Target, a DUF7344 domain-containing protein from Halomicroarcula marina: MTNGLSRTEQYSLLSSPERRATMHALAGRTSSVALADLAATLVEDDRWPSDDDGDRRIAATLHHIHLPKMDAVDIIDYDADANVVDPVPEAARATDSPR

Starting binder, a 123-residue nanobody (VHH): QVQLVESGGGLAKPGGSLRLSCVATGTIGLILDMGWYRQAPGKDRELVAEIEADGDTKYADSVKGRFTISRDDAKNAVYLQMSDLKSEDTAVYYCNINLFVRRGGTWVGDSYWGQGTRVTVSS

Folding the sequences together gives this model.
Amino acid sequence: MTNGLSRTEQYSLLSSPERRATMHALAGRTSSVALADLAATLVEDDRWPSDDDGDRRIAATLHHIHLPKMDAVDIIDYDADANVVDPVPEAARATDSPR
Amino acid sequence: QVQLVESGGGLAKPGGSLRLSCVATGTIGLILDMGWYRQAPGKDRELVAEIEADGDTKYADSVKGRFTISRDDAKNAVYLQMSDLKSEDTAVYYCNINLFVRRGGTWVGDSYWGQGTRVTVSS
């Protein structure tokens, strides 16, 4: 099973258009991303489900809802005090395969 | 690496039915959306139907009410039930799967396409 998620966890994670949009925005990144920069990326992203959300509203929603949920299942690491997302979680580094 | 195996195409009469199947195998990450596209001779490839991870569906206007897309996440499969087939449905149908995989320590979006299955509707 990818990243060790149960089927229930996968459905819960992927059922949110916001979390899907966030995964697309983080795709391919290997370095940490500030919450503000992530929100700025998403404000123009067609995948984000509300056209009228501004970057501050998106940042608040990510901070309080989506990033904690994604962190809990080890898709990313979120430092809520620093407002920084690491797209390569510590758990993934411990199990990294040869490339 | 993901491989897509399509089946269910063939010859049908107008008004008939076919069911296309597409099963993904290999190192499958997190499947986001799955879909069916078609390409008739001399035409561009067009979307037929798409189904997202939350079950939300989209259809081309030309197939609404006649085709139904569904997915089975336990089997990593997507299906297209085609009913009330018309000659203009004649095309090669392609399965498409969009997913996220962990590659080189990072998440990467990737898109996979089937080899295509021919559907021919003629009397």
């Amino acid at each position: 099973m990818t990243n060790g998620l149960s089927r229930t966890e996968q459905y819960s994670l992927l059922s949110s258009p916001e979390r899907r949009a966030t995964m697309h925005a983080l795709a391919g990144r290997t370095s940490s991303v500030a919450l503000a920069d992530l929100a700025a990326t998403l404000v123009e992203d067609d995948r984000w489900p509300s056209d009228d959300d501004g970057d501050r509203r998106i940042a608040a929603t990510l901070h309080h809802i989506h990033l904690p949920k994604m962190d809990a299942v080890d898709i990313i690491d979120y430092d809520a005090d620093a407002n920084v997302v690491d797209p390569v979680p510590e758990a993934a580094r411990a199990t990294d395969s040869p490339r | 690496q993901v491989q897509l195996v399509e089946s269910g195409g063939g010859l049908a009469k107008p008004g008939g039915s076919l069911r296309l199947s597409c099963v993904a195998t290999g190192t499958i990450g997190l499947i986001l959306d799955m879909g069916w596209y078609r390409q008739a001779p001399g035409k561009d490839r067009e979307l037929v139907a798409e189904i997202e991870a939350d079950g939300d569906t989209k259809y081309a206007d030309s197939v609404k009410g006649r085709f139904t897309i569904s997915r089975d996440d336990a089997k990593n499969a997507v299906y297209l039930q085609m009913s009330d087939l018309k000659s203009e449905d004649t095309a090669v149908y392609y399965c498409n799967i969009n997913l996220f995989v962990r590659r080189g320590g990072t998440w990467v979006g990737d898109s996979y396409w089937g080899q295509g299955t021919r559907v021919t509707v003629s009397s």

The site combines a helical surface with nearby loops. On the helical part, the binder's L30 (CDR1) rests against target Q10 and L14, and its L32 against H24. In CDR2, A53 meets target L14, while E52 and D54 form salt bridges with target R20. In CDR3, F100 lies on target M23 and A27, T106 on V88, and W107 on N3 and I75.

Numbering runs sequentially along each chain and follows no antibody scheme. All structures and outcomes here come from computation, and none has been measured in the lab. Each variant is compared with the parent sequence, meaning the best design up to that point.

## Variant 1: L32D/G109L

Under L32D/G109L, interaction with the target is predicted to be favoured. L32 simply leans on target H24, whereas D32 hydrogen-bonds to it and forms a salt bridge with R20. In CDR3, position 109 trades a faint contact with target A27 for one with H24.

The pose shifts: binder D33 gains a salt bridge to R20 as D54 loses one, F100 reaches target L14, and W107 leaves N3 and gains M23. An acid near both arginine and histidine is a plausible source of the gain, though neither substitution is tested alone. Both carry forward.

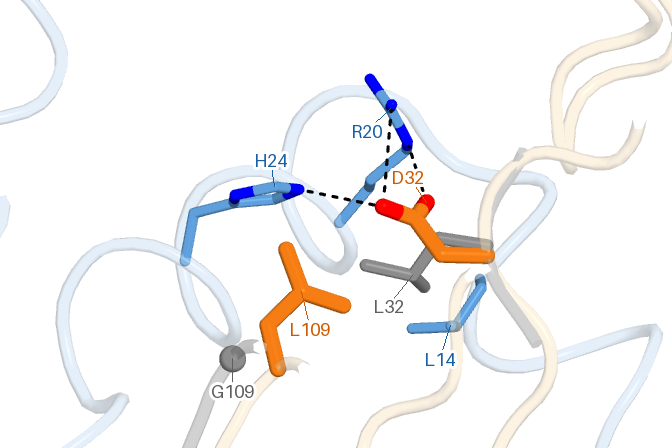
L32D/G109L near target L14, R20 and H24, with old side chains in gray, new ones in orange and target residues in blue. These views use one predicted model apiece and draw its polar contacts as dashes; the text goes by what most predictions agree on, which may be fewer bonds.

## Variant 2: D33I/D54N/R102L

In the model, D33I/D54N/R102L looks like a better binder than the parent sequence. I33 gives up the salt bridge to target R20, N54 stays against S15, and position 102 moves from target P89 to V88. The binder shifts again, and its W107 hydrogen-bonds to the backbone of target P87. Leucine may suit this nonpolar stretch better than arginine, but the three effects cannot be separated. All three are kept.

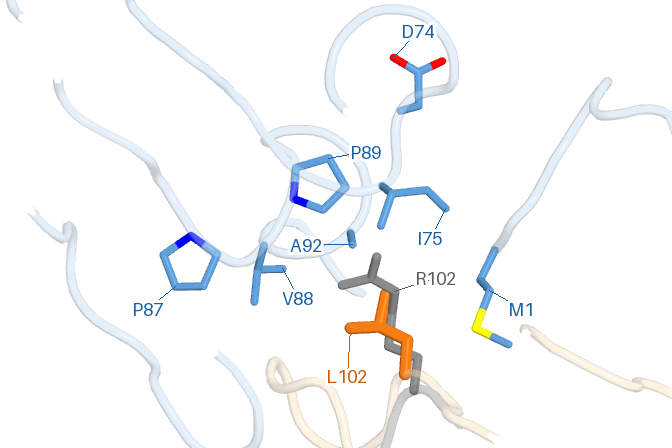
R102L with target residues including P87, V88, P89 and A92.

## Variant 3: L30K/F100L/L109I

Once L30K/F100L/L109I is introduced, the nanobody is predicted to become a much weaker binder. It adopts a different pose. Position 30 leaves target L14 and I75 for G4, L100 loses the phenylalanine's hold on M23 and H24, and I109 lands on Q10 and L14. Putting a charge on a hydrophobic patch and removing an aromatic ring could each undermine the old arrangement. The parent sequence stays.

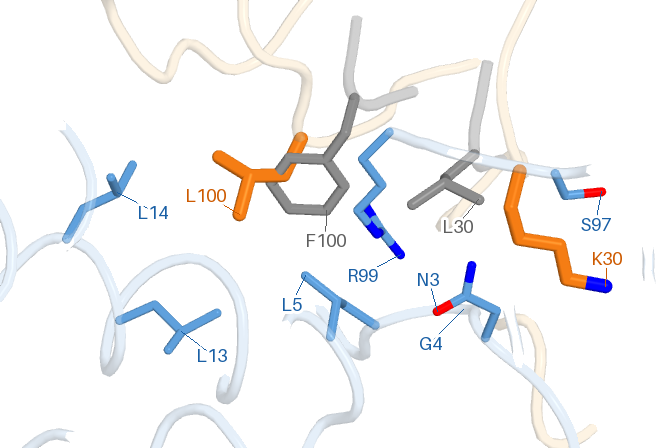
F100L and L30K, with the old binder laid onto the new pose, near target G4, L5, L14 and R99.

## Variant 4: A53P

The binder bearing A53P outperforms the parent sequence in the prediction. Alanine contacts only target L14, while proline spans L14 and R20. Next door, binder E52 gains packing and a salt bridge with R20. The ring probably adds useful nonpolar surface and may also steady CDR2. A53P joins the parent sequence.

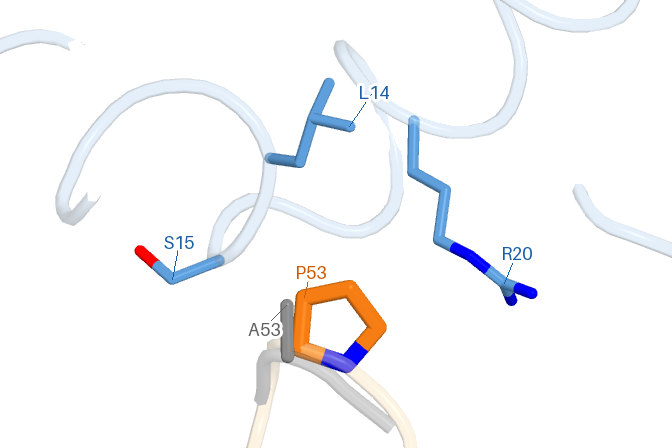
A53P beside target L14, S15 and R20.

## Variant 5: D32L/F100L/L102R

Compared with the parent sequence, D32L/F100L/L102R produces far looser predicted binding. In a different pose, L32 sits on target M23, without the polar bonds to R20 and H24. L100 moves off the helical surface to I75, and R102 leaves A92 to bond with the backbone of N3. With so much changing together, no single loss can take the blame.

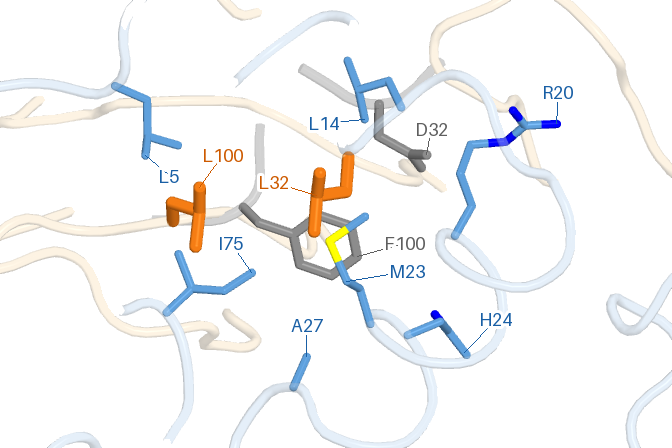
F100L and D32L among target L14, R20, M23, H24 and I75.

## Variant 6: P53N/G104N/G105Y

If the binder takes on P53N/G104N/G105Y, its engagement with the target is expected to be severely impaired. N53 keeps target L14 and bonds to Y11 through its own backbone, but binder positions 32, 52 and 53 all stop packing against R20. In CDR3, Y105 settles on target D96, while N104 finds no stable partner. The cost may lie in the reduced cover over R20, or in losing glycines that let the loop turn.

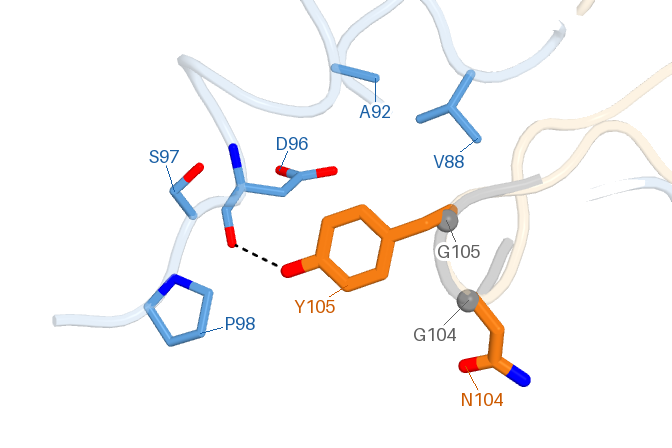
G105Y and G104N near target V88, A92 and D96.

## Variant 7: G29R/P53A/F100Y

With G29R/P53A/F100Y, the modelled interaction is disfavoured. The new CDR1 arginine only grazes the target, and A53 loses the proline's contact with R20. Y100 retains target L14, M23 and H24 and adds a hydrogen bond to H24. Undoing the helpful proline could account for the decline, so this is weak evidence against tyrosine.

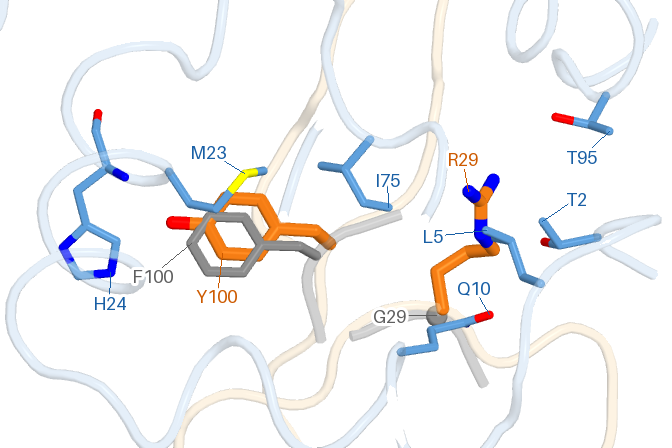
F100Y and G29R with target Q10, M23, H24 and I75.

## Variant 8: I31E/L102A/G104E

The I31E/L102A/G104E variant is computed to bind neither better nor worse than the parent sequence, and it is not adopted. Binder positions 31 and 104 only skim the target before and after, which may be why they accept a charge. A102 loses most of the leucine's contact with target A92, suggesting that this contact is dispensable.

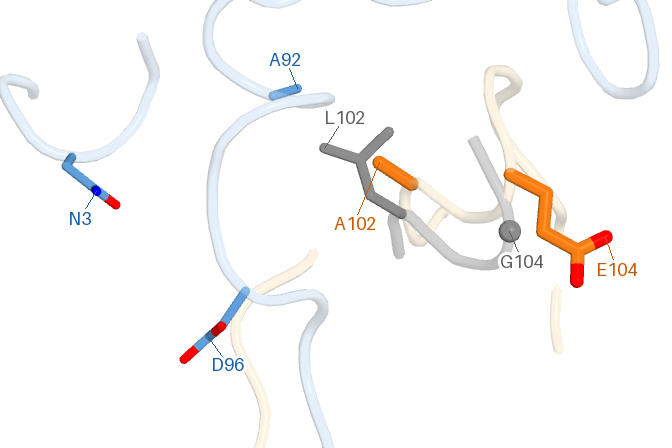
L102A and G104E near target N3, A92 and D96.

## Variant 9: F100H/W107T

Once F100H/W107T is in place, predicted binding becomes far weaker. H100 holds target M23 but loses L14 and H24. T107 keeps the backbone-to-backbone bond with target G28, yet lacks the tryptophan's packing on M23 and I75 and its hydrogen bond to the I75 backbone. The two large aromatics seem to supply a hydrophobic core that smaller, more polar residues cannot, though their separate shares are unknown.

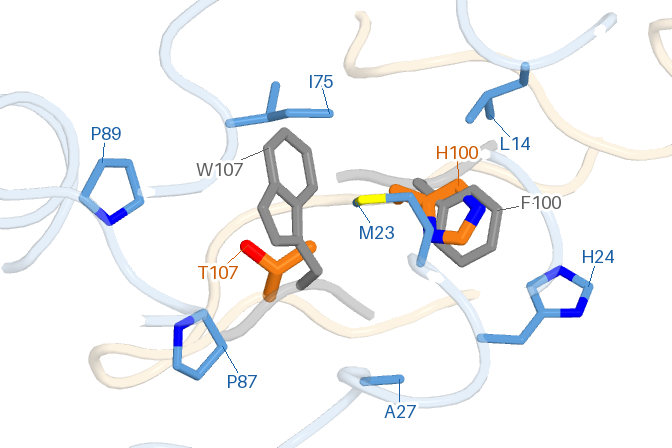
W107T and F100H against target L14, M23, H24 and I75.

## Variant 10: T106V/V108L

The binder carrying T106V/V108L is predicted to perform like the parent sequence. Valine has no hydroxyl, so position 106 loses its hydrogen bonds to the backbone of target G28 and R29, while still resting on G28. L108 just brushes G28. Those bonds may offer little over bonding to water. Neither substitution is kept.

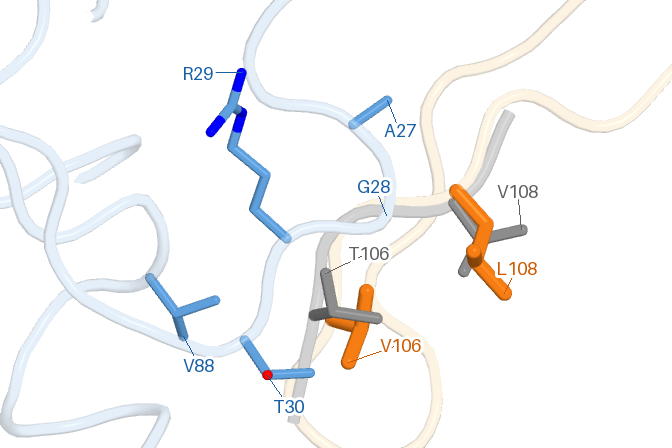
T106V/V108L beside target A27, G28, R29 and T30.

## Variant 11: I31R/G105D/L109W

Relative to the parent sequence, I31R/G105D/L109W gives much looser computed binding. All three original residues make only glancing contacts, and the variant cannot be placed reliably on the target, so the contacts do not explain the result. One possibility is that aspartate at 105 disturbs the CDR3 turn or is repelled by target D96.

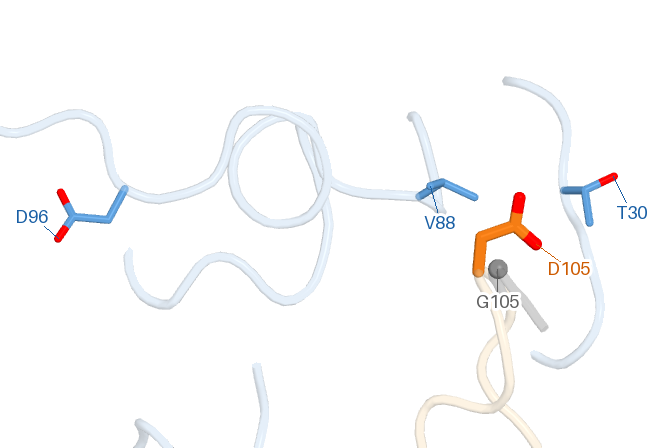
G105D with target T30, V88 and D96.

## Variant 12: P53H

If the binder acquires P53H, its engagement is predicted to suffer badly. Histidine lies against target Y11, L14 and S15 and hydrogen-bonds to the Y11 backbone. However, it loses the proline's contact with R20, and binder E52 stops packing there too. The new contacts apparently cannot replace proline's compact fit between L14 and R20, or its restraint on the backbone.

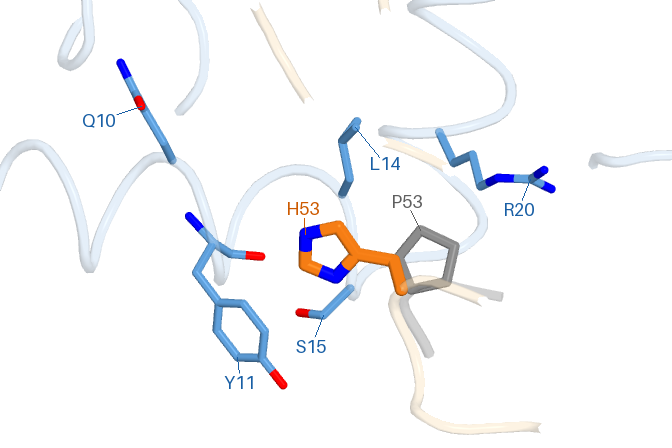
P53H among target Y11, L14, S15 and R20.

## Variant 13: E52P

Under E52P, interaction with the target is expected to be essentially unaffected. The glutamate's salt bridge and packing with target R20 dwindle to a light touch, while the backbone of framework D73 gains a bond to target R7. The bridge therefore seems optional, perhaps because binder D32 already pairs with R20. The parent sequence retains E52.

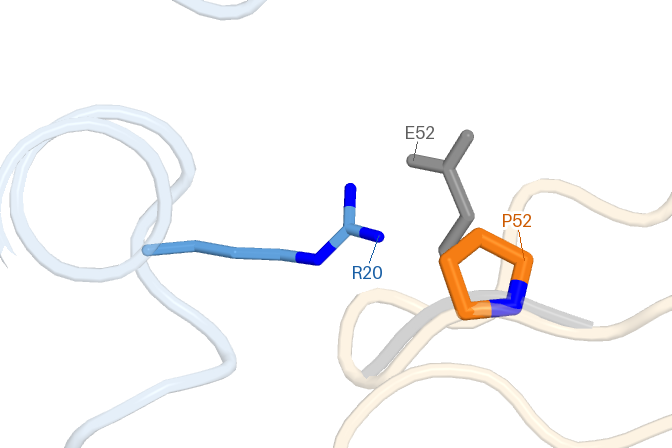
E52P next to target R20.

## Variant 14: D32E

The D32E variant looks, in the model, about as good a binder as the parent sequence. Glutamate reproduces the packing and salt bridge with target R20 and the hydrogen bond to H24. Elsewhere, binder L30 loses target L5, and framework N76 loses its bond to R7. The carboxylate appears to work at either length, and D32 stays.

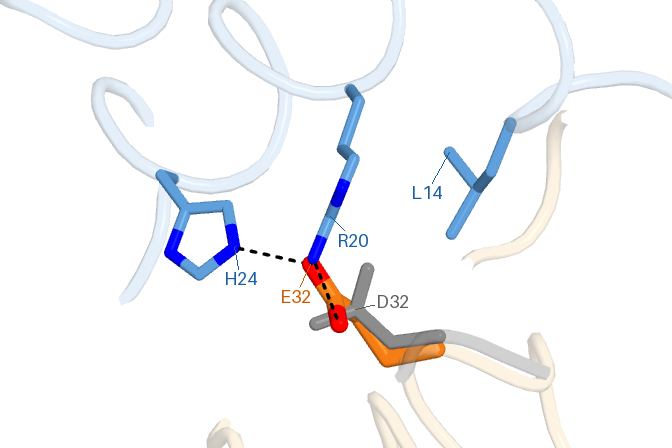
D32E with target L14, R20 and H24.

## Variant 15: I31V/D32V/F100N

With I31V/D32V/F100N introduced, the nanobody becomes a far weaker binder in the prediction. No dependable pose emerges, so there are no new contacts to read. Valine cannot replace the aspartate's polar bonds to target R20 and H24, and asparagine lacks the ring that covers L14, M23 and H24. Those losses seem likelier causes than the mild change at peripheral position 31.

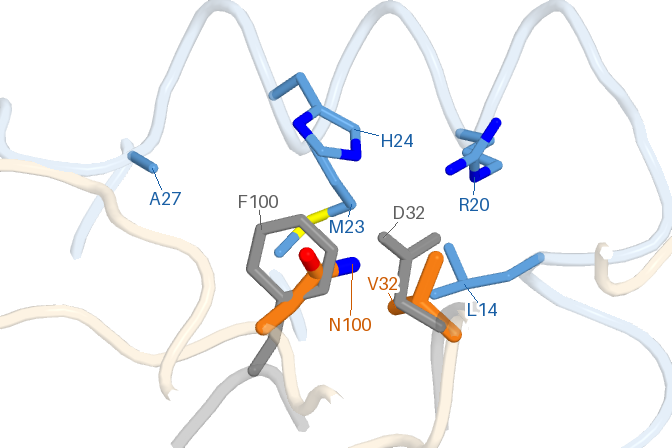
F100N and D32V, with the variant laid onto the earlier design's pose, near target L14, R20, M23 and H24.

## Variant 16: P53T/G105S

The binder bearing P53T/G105S is predicted to underperform the parent sequence by a wide margin. T53 contacts target L14 and S15 but not R20, and S105 remains at the fringe. Binder D32 stops packing on R20, and T106 loses its bonds to the target backbone, although L102 and W107 both gain P89. Proline and glycine each have unusual backbone preferences, so either replacement could unsettle its loop.

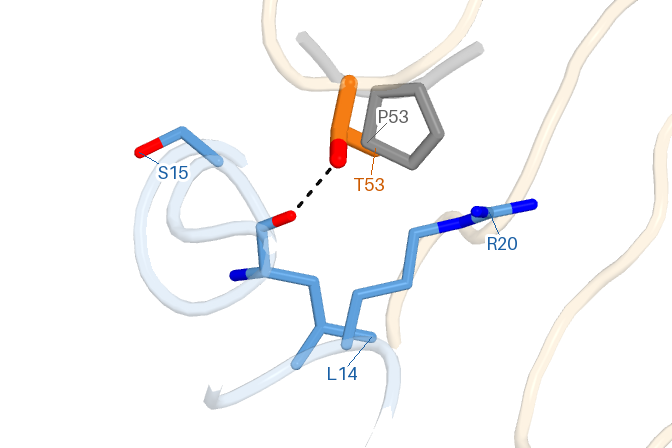
P53T beside target L14, S15 and R20.

## Variant 17: I33F

I33F yields predicted binding equivalent to that of the parent sequence. Both side chains scarcely reach target R20, so the larger ring seems to find nothing more to grip. I33 is retained.

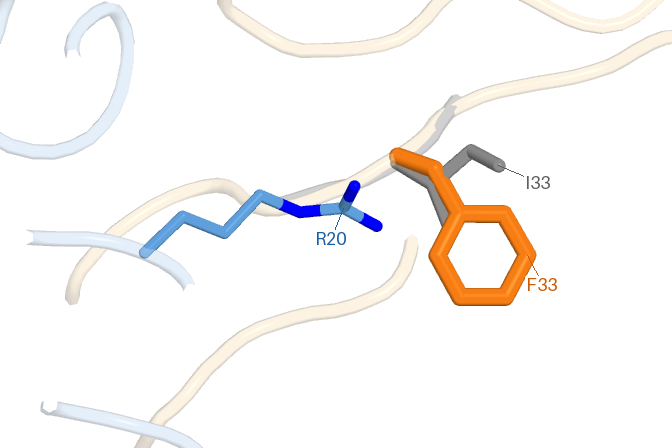
I33F near target R20.

## Variant 18: E52D/P53A/L102R

If the binder takes on E52D/P53A/L102R, its modelled engagement is greatly impaired. D52 preserves the salt bridge to target R20, but binder positions 53 and 32 no longer pack against that arginine. R102 lies on target P89 and A92 and bonds to the backbone of target D74. Losing the proline probably contributes, and a charge beside that nonpolar stretch may add to the cost. The parent sequence is unchanged.

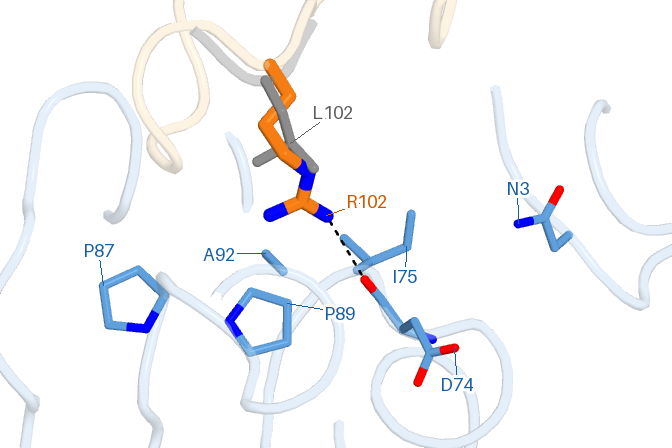
L102R with target D74, I75, P89 and A92.

## The resulting design

The best design overall is variant 4, which carries L32D/D33I/A53P/D54N/R102L/G109L: QVQLVESGGGLAKPGGSLRLSCVATGTIGLIDIMGWYRQAPGKDRELVAEIEPNGDTKYADSVKGRFTISRDDAKNAVYLQMSDLKSEDTAVYYCNINLFVLRGGTWVLDSYWGQGTRVTVSS

It is predicted to bind far better than the starting nanobody, with a confidently modelled interface. The framework also takes part, with binder D73 against target Y11, and A74 and N76 hydrogen-bonded to R7.

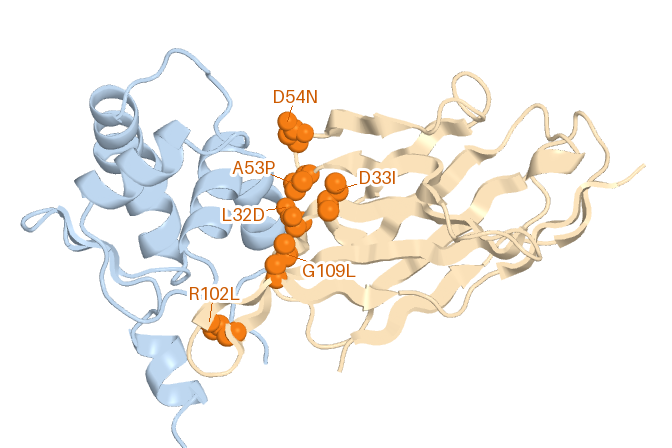
The whole final complex, with the target in pale blue, the binder in pale orange and side chains that differ from the start as orange spheres.

## What this target wants from a binder

The predictions favour hydrophobic cover over target L14, M23 and I75, supplied by binder L30, F100 and W107. Beside it they favour an acid at binder position 32, either aspartate or glutamate, pairing with target R20 and H24. The clearest individual preference is for proline at 53, against target L14 and R20, where it beats both alanine and histidine in single substitutions.

There appears to be more freedom at binder positions 33, 52, 106 and 108. Position 102 accepts leucine or alanine, while arginine there appears only in poorer designs.

The predictions argue against replacing P53, putting a charge at 30, removing the acid at 32, or shrinking the aromatics at 100 and 107, and they suggest leaving G105 alone. Apart from P53, these cautions rest on combined substitutions. An added hydrogen bond or salt bridge is not enough to expect tighter binding, especially when it comes at the expense of the fit around target L14 and R20.